# Designing a minibinder for the L,D-transpeptidase YkuD

The target is an alphaproteobacterial L,D-peptidoglycan transpeptidase, YkuD (ErfK/YbiS/YcfS/YnhG family).

Target sequence: MTLTVYPDGRFEYPQGIVRCALGRGGVRAAKREGDGATPAGNYPLRRVFYRADRLTRPWTGLPVVALDTDDAWCDDPLDPHYNRRVRLPFTPSHERLWRDDSLYDIIIEIGHNDHPTRPFLGSAVFIHLARANYAPTRGCVALAPADMLDVLTLCDETTAITILAPGRPA

Starting binder: QKLTKEDKKLVKEVLKIIDEIETKEDAKNIMGELYQMKREHGLRLPAYKVLMNAVRRKRMEVKR

The predicted pose of the binder on its target:
């Protein structure tokens, strides 16, 4: 199964088309760390992380991991852990995954810049929950909670996401 | 965590609604409402688990 993301914020899966939020830098083929863009390309889905203190385990064919309070993601382009899950305390630059808001109640890790990682080509590009107003992300794809839960029921380890570039060749 | 008497009453009533679902879209909408109720503390986690499992099962059973 393939999920399809359009640069205008349409998210397509077998049940239909729903709205998603995208990076404030738009969709770019040549994403760079810190540019706020969502990377065009085709990526496997890796794992689901969720807040087990807030939700039960999501129903999905993907591997599922409960988040811990010390979970983080390295975004230091020069660190050996670049674009990897790390545990706090961690001195190099990182993003904490245990948030006070609802955005990371459910995260789908996608295979962007991860096998192998390349310095400066981007990190921590996930599918996560959208704000109610679908505010732009820093590069992730974001879905409303109902849509995320429904999409996950159809995902497994063979599922990929295709993020389409804007209509002109980059 | 265990279901309270209040949880059991709520679960029973919502399961009746879930049993009447005829489309995948209706099931999806109820999954979203259960998430919002849980997030807003209108539904305790044990009740959320029972109801979310039921609606997901129903989602897979309905043909439309």
């Amino acid at each position: 199964m393939t999920l399809t993301v359009y640069p205008d914020g349409r998210f397509e899966y077998p049940q239909g088309i729903v709205r998603c939020a995208l990076g404030r830098g738009g969709v770019r083929a040549a994403k760079r760390e810190g540019d706020g863009a969502t990377p065009a390309g085709n990526y496997p889905l890796r794992r689901v992380f969720y807040r087990a203190d807030r939700l039960t385990r999501p129903w999905t064919g993907l591997p599922v991991v409960a988040l811990d309070t010390d979970d983080a993601w390295c975004d230091d382009p020069l660190d050996p852990h670049y674009n990897r899950r790390v545990r706090l305390p961690f001195t190099p630059s990182h993003e904490r995954l245990w948030r006070d808001d609802s955005l990371y109640d459910i995260i789908i890790e996608i295979g962007h810049n991860d096998h192998p990682t390349r310095p400066f080509l981007g990190s921590a590009v996930f599918i996560h929950l959208a704000r109610a107003n679908y505010a732009p992300t820093r590069g992730c794809v974001a879905l409303a909670p109902a849509d995320m839960l429904d999409v996950l029921t159809l995902c497994d380890e063979t599922t990929a996401i295709t993020i389409l570039a804007p209509g002109r060749p980059a | 965590q265990k279901l309270t008497k209040e949880d059991k009453k709520l679960v029973k009533e919502v399961l009746k609604i879930i049993d009447e679902i005829e489309t995948k879209e209706d099931a999806k909408n109820i999954m979203g409402e259960l998430y919002q109720m849980k997030r807003e503390h209108g539904l305790r986690l044990p009740a959320y688990k029972v109801l979310m499992n039921a609606v997901r099962r129903k989602r897979m059973e309905v043909k439309r």

Every structure and binding effect here is computed rather than measured.

## Variant 1

Problem: Predict the outcome of the binder mutation p.Met31Phe on complex formation with the target.

Solution: Complex formation is predicted to be favoured. In binder helix 2, Met31 rests against the target's Asp150, whereas Phe31 also reaches Leu149 and Thr153. The broad, nonpolar ring probably covers this target helix better. Binder Met52 gains contact with target Leu149, while binder Arg56 leaves target Pro58. This variant becomes the parent sequence, the best design so far, on which further mutations are made and judged.

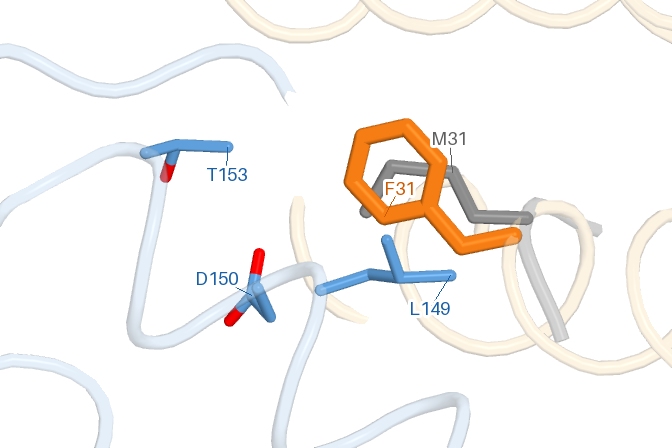
The p.Met31Phe mutation beside target Leu149, Asp150 and Thr153, with the old side chain gray, the new one orange and target residues blue. Dashes in these pictures mark polar contacts in a single prediction; the text goes by what most predictions agree on, which may be fewer bonds.

## Variant 2

Problem: If the parent sequence acquires p.Lys24Glu/p.Lys38Gln, which direction would binding move?

Solution: Sharply downward, most likely, and no reliable complex emerges. In the parent's helix 2, Lys24 touches target Gln15 and Lys38 hydrogen-bonds to the backbone of target Arg54. Glutamate may be unwelcome near the target's acidic Asp150, and glutamine may be too short to reach that backbone, but the effects cannot be separated.

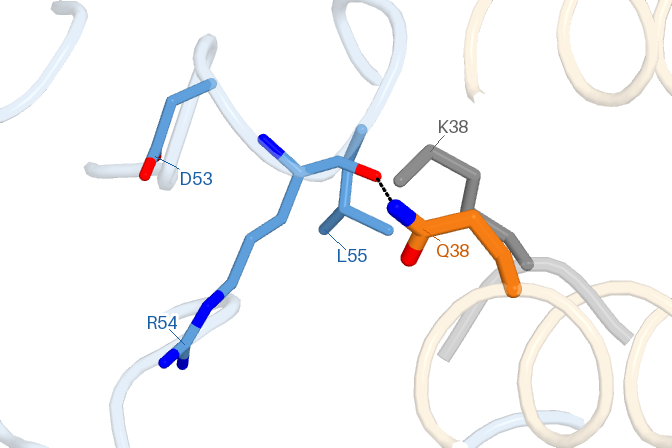
The p.Lys38Gln mutation with target Asp53, Arg54 and Leu55.

## Variant 3

Problem: Does the p.Lys28Leu/p.Lys49Asn variant lose affinity for the target?

Solution: Yes, a large loss is predicted, with no dependable binding mode. The parent's Lys28, in helix 2, lies against target Ala146 and Asp150 and forms a salt bridge with Asp147, which leucine cannot do. Its Lys49, in helix 3, rests on target Thr56, where asparagine offers less reach. Either mutation could be responsible.

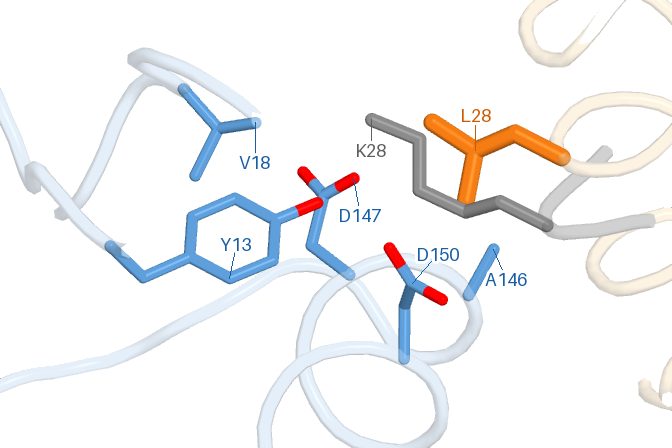
The p.Lys28Leu mutation with target Ala146, Asp147 and Asp150.

## Variant 4

Problem: Predict the outcome of p.Lys24Arg/p.Arg59Gln on complex formation.

Solution: Complex formation is predicted to be essentially unaffected. In binder helix 3, Gln59 replaces arginine's salt bridge to target Asp150 with a hydrogen bond. Binder Arg24 now makes a salt bridge to that aspartate, keeps contact with target Gln15, touches Leu154 and hydrogen-bonds to Thr153. One positive charge may be standing in for the other. The parent sequence is retained.

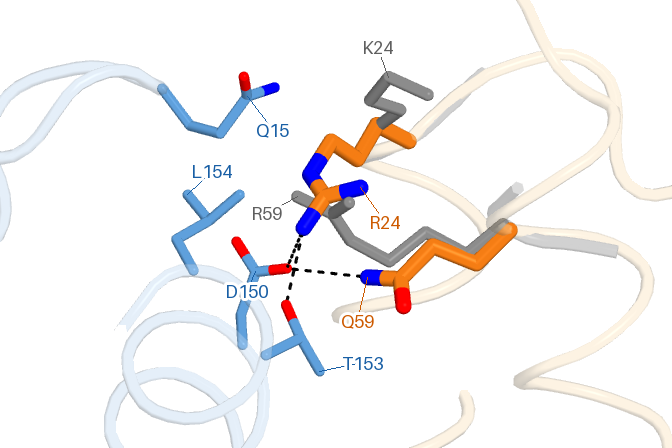
The p.Lys24Arg/p.Arg59Gln mutations with target Gln15, Asp150, Thr153 and Leu154.

## Variant 5

Problem: Supposing the parent sequence acquires p.Arg56Tyr, which way would binding move?

Solution: Upward, most likely. In binder helix 3, Arg56 simply leans on target Trp59. Tyr56 keeps that contact, hydrogen-bonds to the tryptophan's backbone and extends to target Thr153, while binder Asn53 gains a hydrogen bond to the same tryptophan. A ring tipped with a hydroxyl seems well suited to spanning this target loop and helix. The parent sequence now carries p.Met31Phe/p.Arg56Tyr.

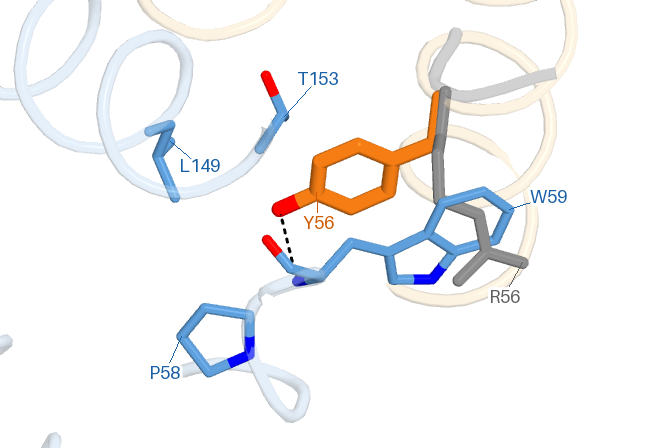
The p.Arg56Tyr mutation with target Pro58, Trp59, Leu149 and Thr153.

## Variant 6

Problem: Does the p.Lys28Arg/p.Lys38Phe variant lose affinity for the target?

Solution: Yes, predicted affinity falls steeply. Binder Arg28 preserves the lysine's contacts, including the salt bridge to target Asp147, and adds a hydrogen bond to target Tyr13. Binder Phe38 lies against target Arg54 and Leu55 but gives up the backbone hydrogen bond, and binder Tyr35 and Leu45 both lose touch with that leucine. The ring may be displacing its neighbours, although neither mutation is tested alone.

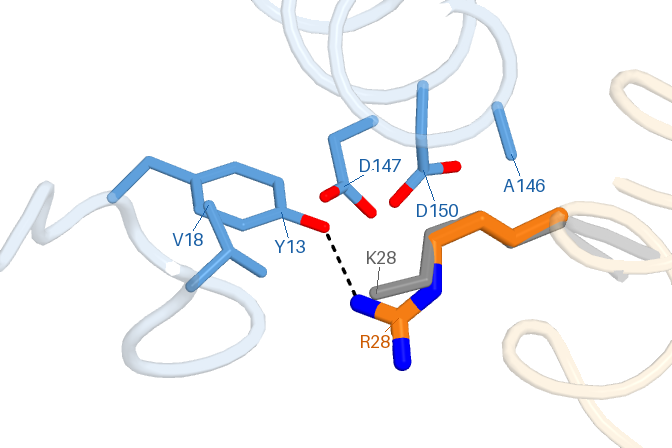
The p.Lys28Arg mutation with target Tyr13, Ala146, Asp147 and Asp150.

## Variant 7

Problem: Predict the outcome of p.Arg59Lys on complex formation.

Solution: Complex formation is predicted to be disfavoured. Binder Lys59 keeps the salt bridge to target Asp150 and hydrogen-bonds to target Gln15 and Thr153. However, arginine's packing against that threonine disappears, as does the bond from binder Asn53 to target Trp59. Arginine's broad, flat tip may fit better, though the contacts only partly explain the decline.

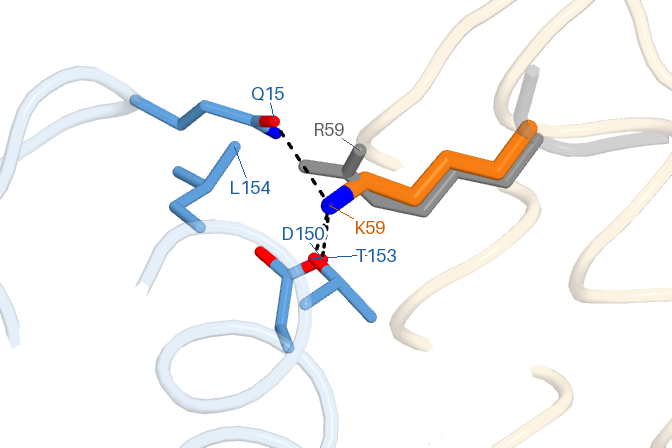
The p.Arg59Lys mutation with target Gln15, Asp150 and Thr153.

## Variant 8

Problem: If the parent sequence acquires p.Arg59Glu, which direction would binding move?

Solution: Far downward, most likely, and the binder cannot be placed with confidence. The mutation puts a negative charge where binder Arg59 pairs with target Asp150, so attraction presumably turns into repulsion.

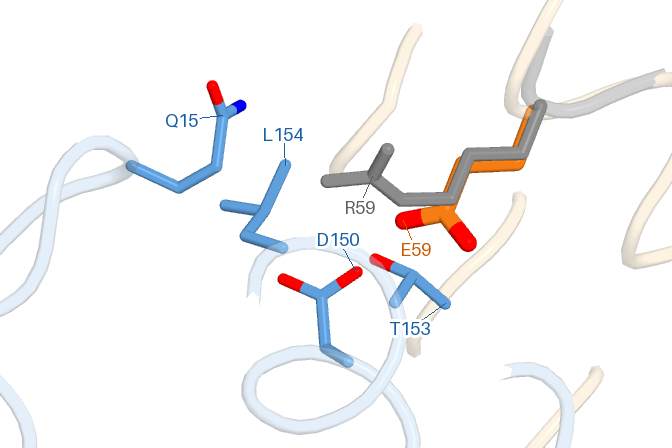
The p.Arg59Glu mutation, overlaid on the parent's pose, with target Asp150, Thr153 and Leu154.

## Variant 9

Problem: Does the p.Tyr48Thr/p.Arg59Ser variant lose affinity for the target?

Solution: Yes, the predicted loss is large, and no convincing complex forms. In the parent's helix 3, Tyr48 covers target Leu55 and Thr56, and Arg59 engages target Asp150 and Thr153. Both replacements are much smaller, and serine has no charge, so two separate footholds probably weaken together. Their individual costs are unknown.

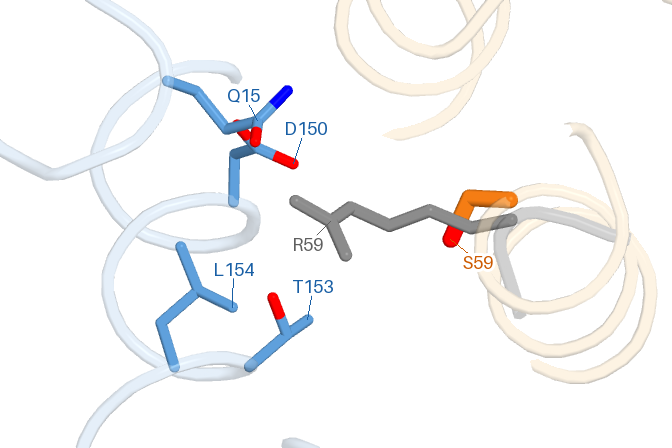
The p.Arg59Ser mutation, overlaid on the parent's pose, with target Asp150, Thr153 and Leu154.

## Variant 10

Problem: Predict the outcome of p.Lys28Ala on complex formation.

Solution: Complex formation is predicted to be strongly disfavoured, leaving the binder's placement uncertain. Alanine lacks both the charge that pairs binder Lys28 with target Asp147 and the long chain that lies along target Ala146 and Asp150. This mutation stands alone, so the lysine appears important, though charge and reach remain entangled.

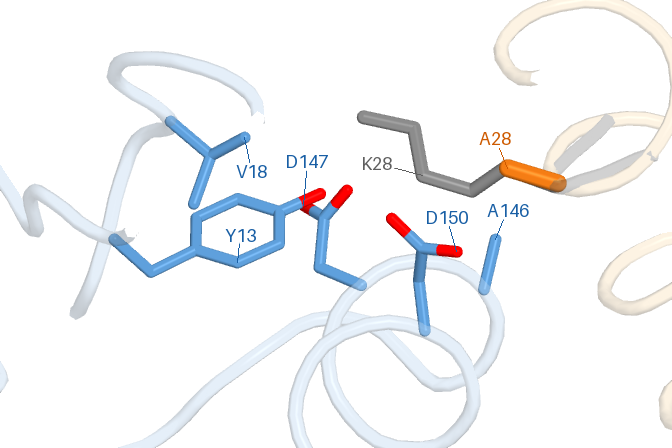
The p.Lys28Ala mutation, overlaid on the parent's pose, with target Ala146, Asp147 and Asp150.

## Variant 11

Problem: Supposing the parent sequence acquires p.Phe31Tyr/p.Arg39Glu, which way would binding move?

Solution: Steeply downward, most likely, with no trustworthy pose. The parent's Arg39, in helix 2, sits near the like charge of target Arg54 but forms a salt bridge with target Asp105. Glutamate could suit the first and repel the second. Binder Tyr31 meanwhile brings a hydroxyl to the packing site around target Leu149. This pair cannot show which mutation matters.

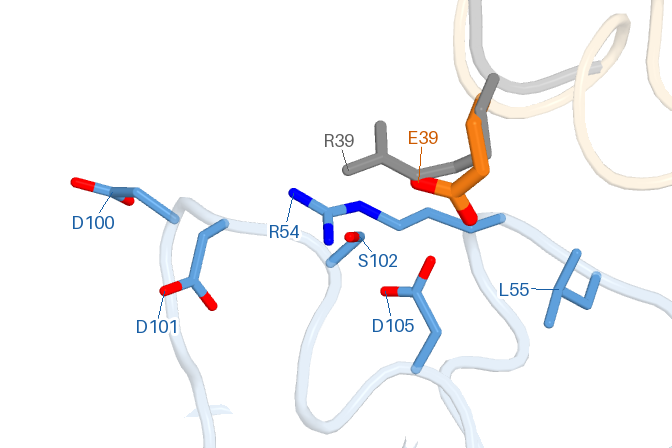
The p.Arg39Glu mutation, overlaid on the parent's pose, with target Arg54, Ser102 and Asp105.

## Variant 12

Problem: Does the p.Tyr56Glu variant lose affinity for the target?

Solution: Yes, a large drop is expected. Binder Glu56 still touches target Trp59 but loses tyrosine's backbone hydrogen bond and its contact with target Thr153. Binder Phe31 also leaves target Leu149, Asp150 and Thr153 for the tryptophan, and new contacts from binder Lys28 do not compensate. Side-chain bulk at position 56 may help hold the phenylalanine in place.

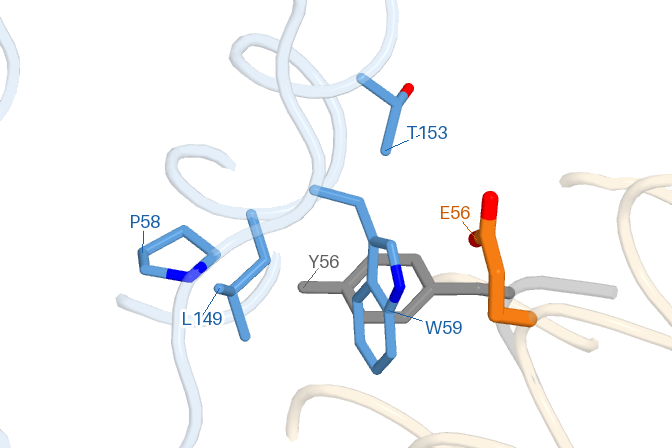
The p.Tyr56Glu mutation with target Trp59, Leu149 and Thr153.

## Variant 13

Problem: Predict the outcome of p.Phe31Tyr alone on complex formation.

Solution: Complex formation is predicted to be strongly disfavoured. Binder Tyr31 stays on target Leu149 and Asp150 but loses Thr153, and its hydroxyl finds no hydrogen-bond partner on the target. Binder Tyr56 loses its bond to the backbone of target Trp59, and binder Arg39 stops packing on target Arg54. The site seems to accommodate a polar tip poorly. Variant 11 therefore cannot be taken as evidence against Glu39.

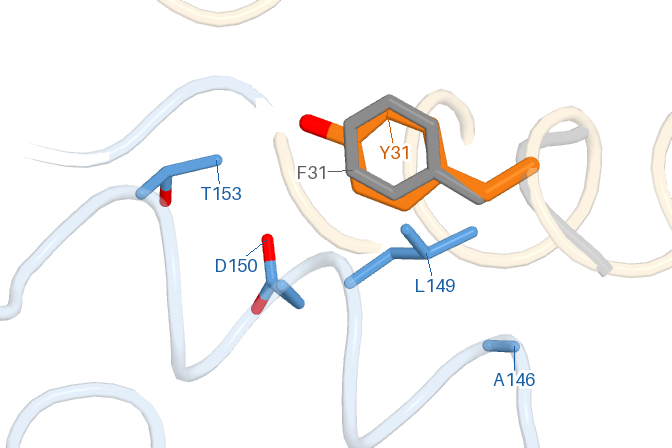
The p.Phe31Tyr mutation with target Leu149, Asp150 and Thr153.

## Variant 14

Problem: If the parent sequence acquires p.Leu45Ile, which direction would binding move?

Solution: A long way downward, most likely. In binder helix 3, Leu45 rests on target Leu55, whereas Ile45 makes no consistent contact with the target. The binder shifts, and its Asn53 loses the hydrogen bond to target Trp59. Isoleucine is similarly hydrophobic but branches nearer the backbone, which suggests that shape matters here.

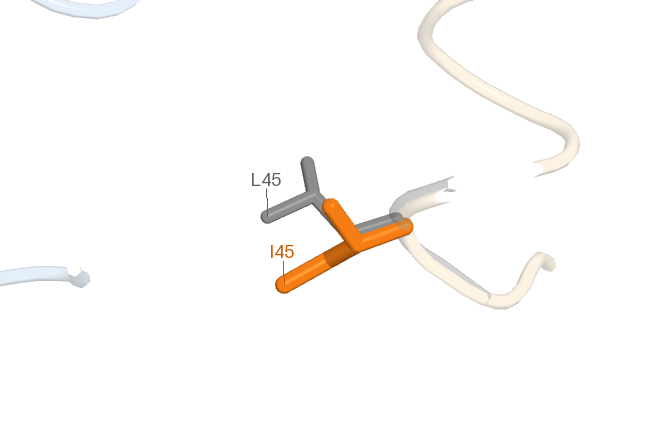
The p.Leu45Ile mutation, with the parent overlaid on the variant's pose and no target residue near enough to draw.

## Variant 15

Problem: Does the p.Phe31Glu/p.Asn53Leu variant lose affinity for the target?

Solution: Yes, predicted affinity drops heavily, and no clear binding mode remains. Binder Glu31 replaces a nonpolar ring with an acid beside target Leu149 and Asp150. In binder helix 3, a leucine side chain cannot reproduce the hydrogen bond from Asn53 to target Trp59. Both mutations plausibly contribute.

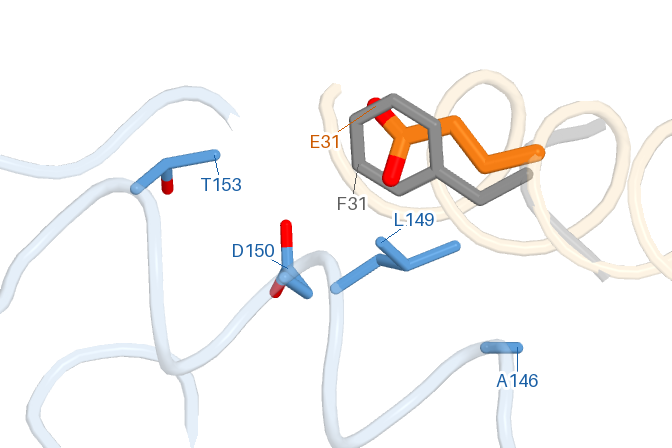
The p.Phe31Glu mutation, overlaid on the parent's pose, with target Leu149, Asp150 and Thr153.

## Variant 16

Problem: Predict the outcome of p.Phe31Asn/p.Arg59Leu on complex formation.

Solution: Complex formation is predicted to be strongly disfavoured, without a credible docking arrangement. Binder Asn31 is small and polar where phenylalanine covers target Leu149, and binder Leu59 cannot form arginine's salt bridge with target Asp150. Both affect the grip on the same target helix, so neither can be singled out.

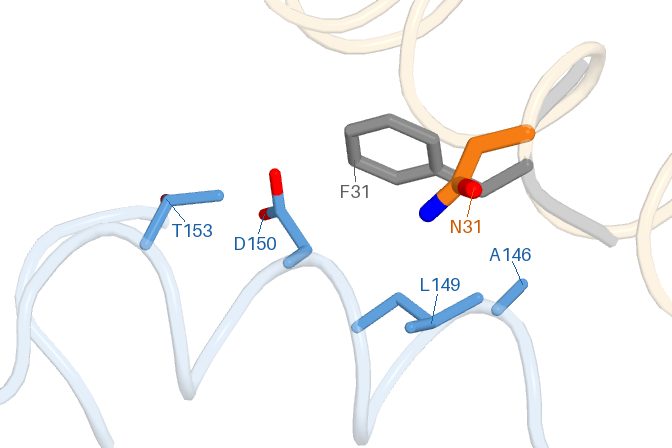
The p.Phe31Asn mutation, overlaid on the parent's pose, with target Leu149, Asp150 and Thr153.

## Variant 17

Problem: Supposing the parent sequence acquires p.Lys38Arg/p.Arg39Met, which way would binding move?

Solution: Upward, most likely. Binder Arg38 keeps lysine's hydrogen bond to the backbone of target Arg54 and adds one to the backbone of Asp53. Binder Met39 gives up the salt bridge to target Asp105, but removes a positive charge beside target Arg54 and packs against both that residue and Leu55. Better backbone bonding, less repulsion and extra nonpolar contact may all help, so the credit belongs to the pair. Both mutations join the parent sequence.

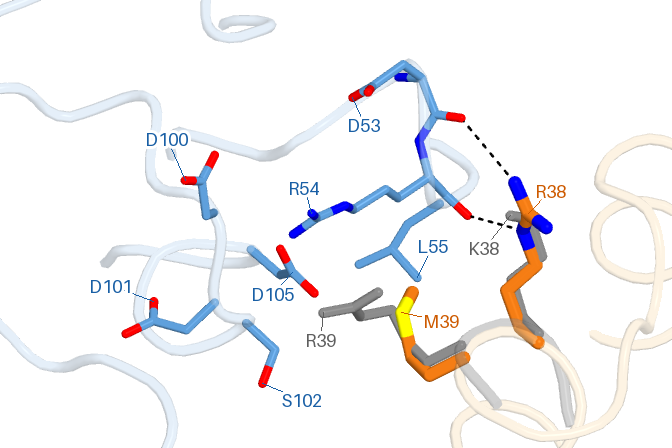
The p.Lys38Arg/p.Arg39Met mutations with target Asp53, Arg54, Leu55 and Asp105.

## Variant 18

Problem: Does the p.Met39Tyr/p.Leu45Arg variant lose affinity for the target?

Solution: Yes, a severe loss is predicted, and the pose becomes unreliable. The parent's Met39 and Leu45 both lie against target Leu55. A rigid tyrosine may crowd this patch, while arginine brings a charge to a hydrophobic contact near target Arg54. The two effects are not resolved.

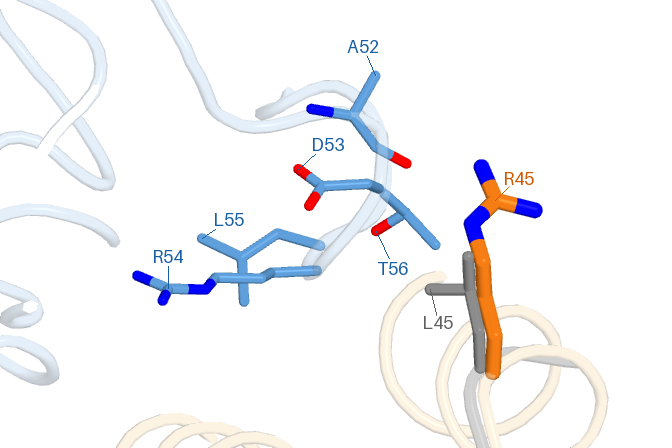
The p.Leu45Arg mutation, overlaid on the parent's pose, with target Arg54, Leu55 and Thr56.

## Variant 19

Problem: Predict the outcome of p.Arg59Asp on complex formation.

Solution: Complex formation is predicted to be strongly disfavoured, and the model offers no firm placement. In this parent, Arg59 pairs with target Asp150 and both touches and hydrogen-bonds to target Thr153. Aspartate is much shorter and, like glutamate in variant 8, probably repels the target's acid.

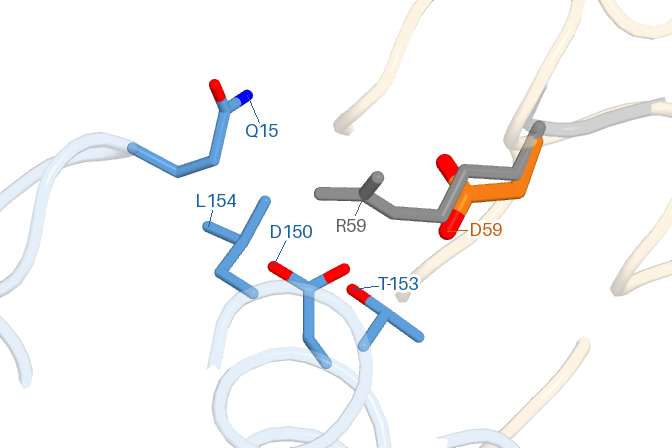
The p.Arg59Asp mutation, overlaid on the parent's pose, with target Asp150, Thr153 and Leu154.

## The resulting design

The best design is variant 17, which carries p.Met31Phe/p.Lys38Arg/p.Arg39Met/p.Arg56Tyr. It is predicted to bind far better than the starting binder, with a confidently modelled interface.

Final sequence: QKLTKEDKKLVKEVLKIIDEIETKEDAKNIFGELYQMRMEHGLRLPAYKVLMNAVYRKRMEVKR

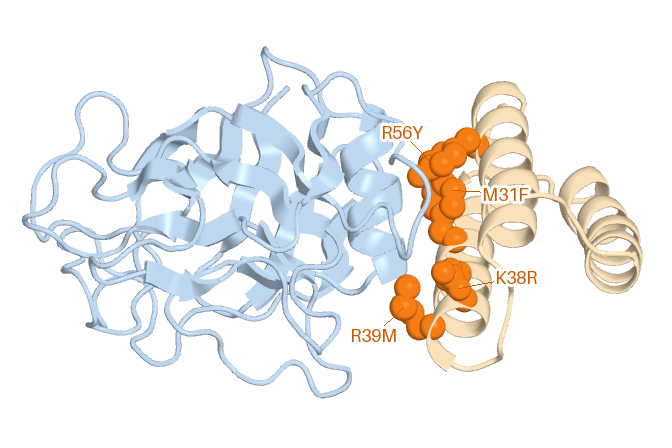
The whole final complex, with the target pale blue, the binder pale orange and side chains that differ from the start as orange spheres.

## What this target wants

Along the target helix that includes Ala146 to Thr153, the predictions favour a nonpolar ring flanked by long, positive side chains. Binder Phe31 covers target Leu149, Asp150 and Thr153, while binder Lys28 and Arg59 pair with target Asp147 and Asp150, respectively. Binder Tyr56 links this helix to target Trp59, supported by a hydrogen bond from binder Asn53.

At the target loop from Asp53 to Thr56, the predictions favour backbone hydrogen bonding and well-shaped hydrophobic packing. Binder Arg38 supplies the hydrogen bonds, and binder Tyr35, Met39, Leu45 and Tyr48 gather around target Leu55. Arg38 and Met39 are supported only as a pair, Tyr48 and Asn53 change only alongside other mutations, and Tyr35 is never varied.

The predictions argue against acids at binder positions 56 and 59, alanine at 28 and a polar tip at 31. Losing the charge at 59 is tolerated only in the variant where Arg24 takes over the salt bridge. Even conservative swaps call for caution, since Tyr31, Ile45 and Lys59 each lower predicted binding on their own.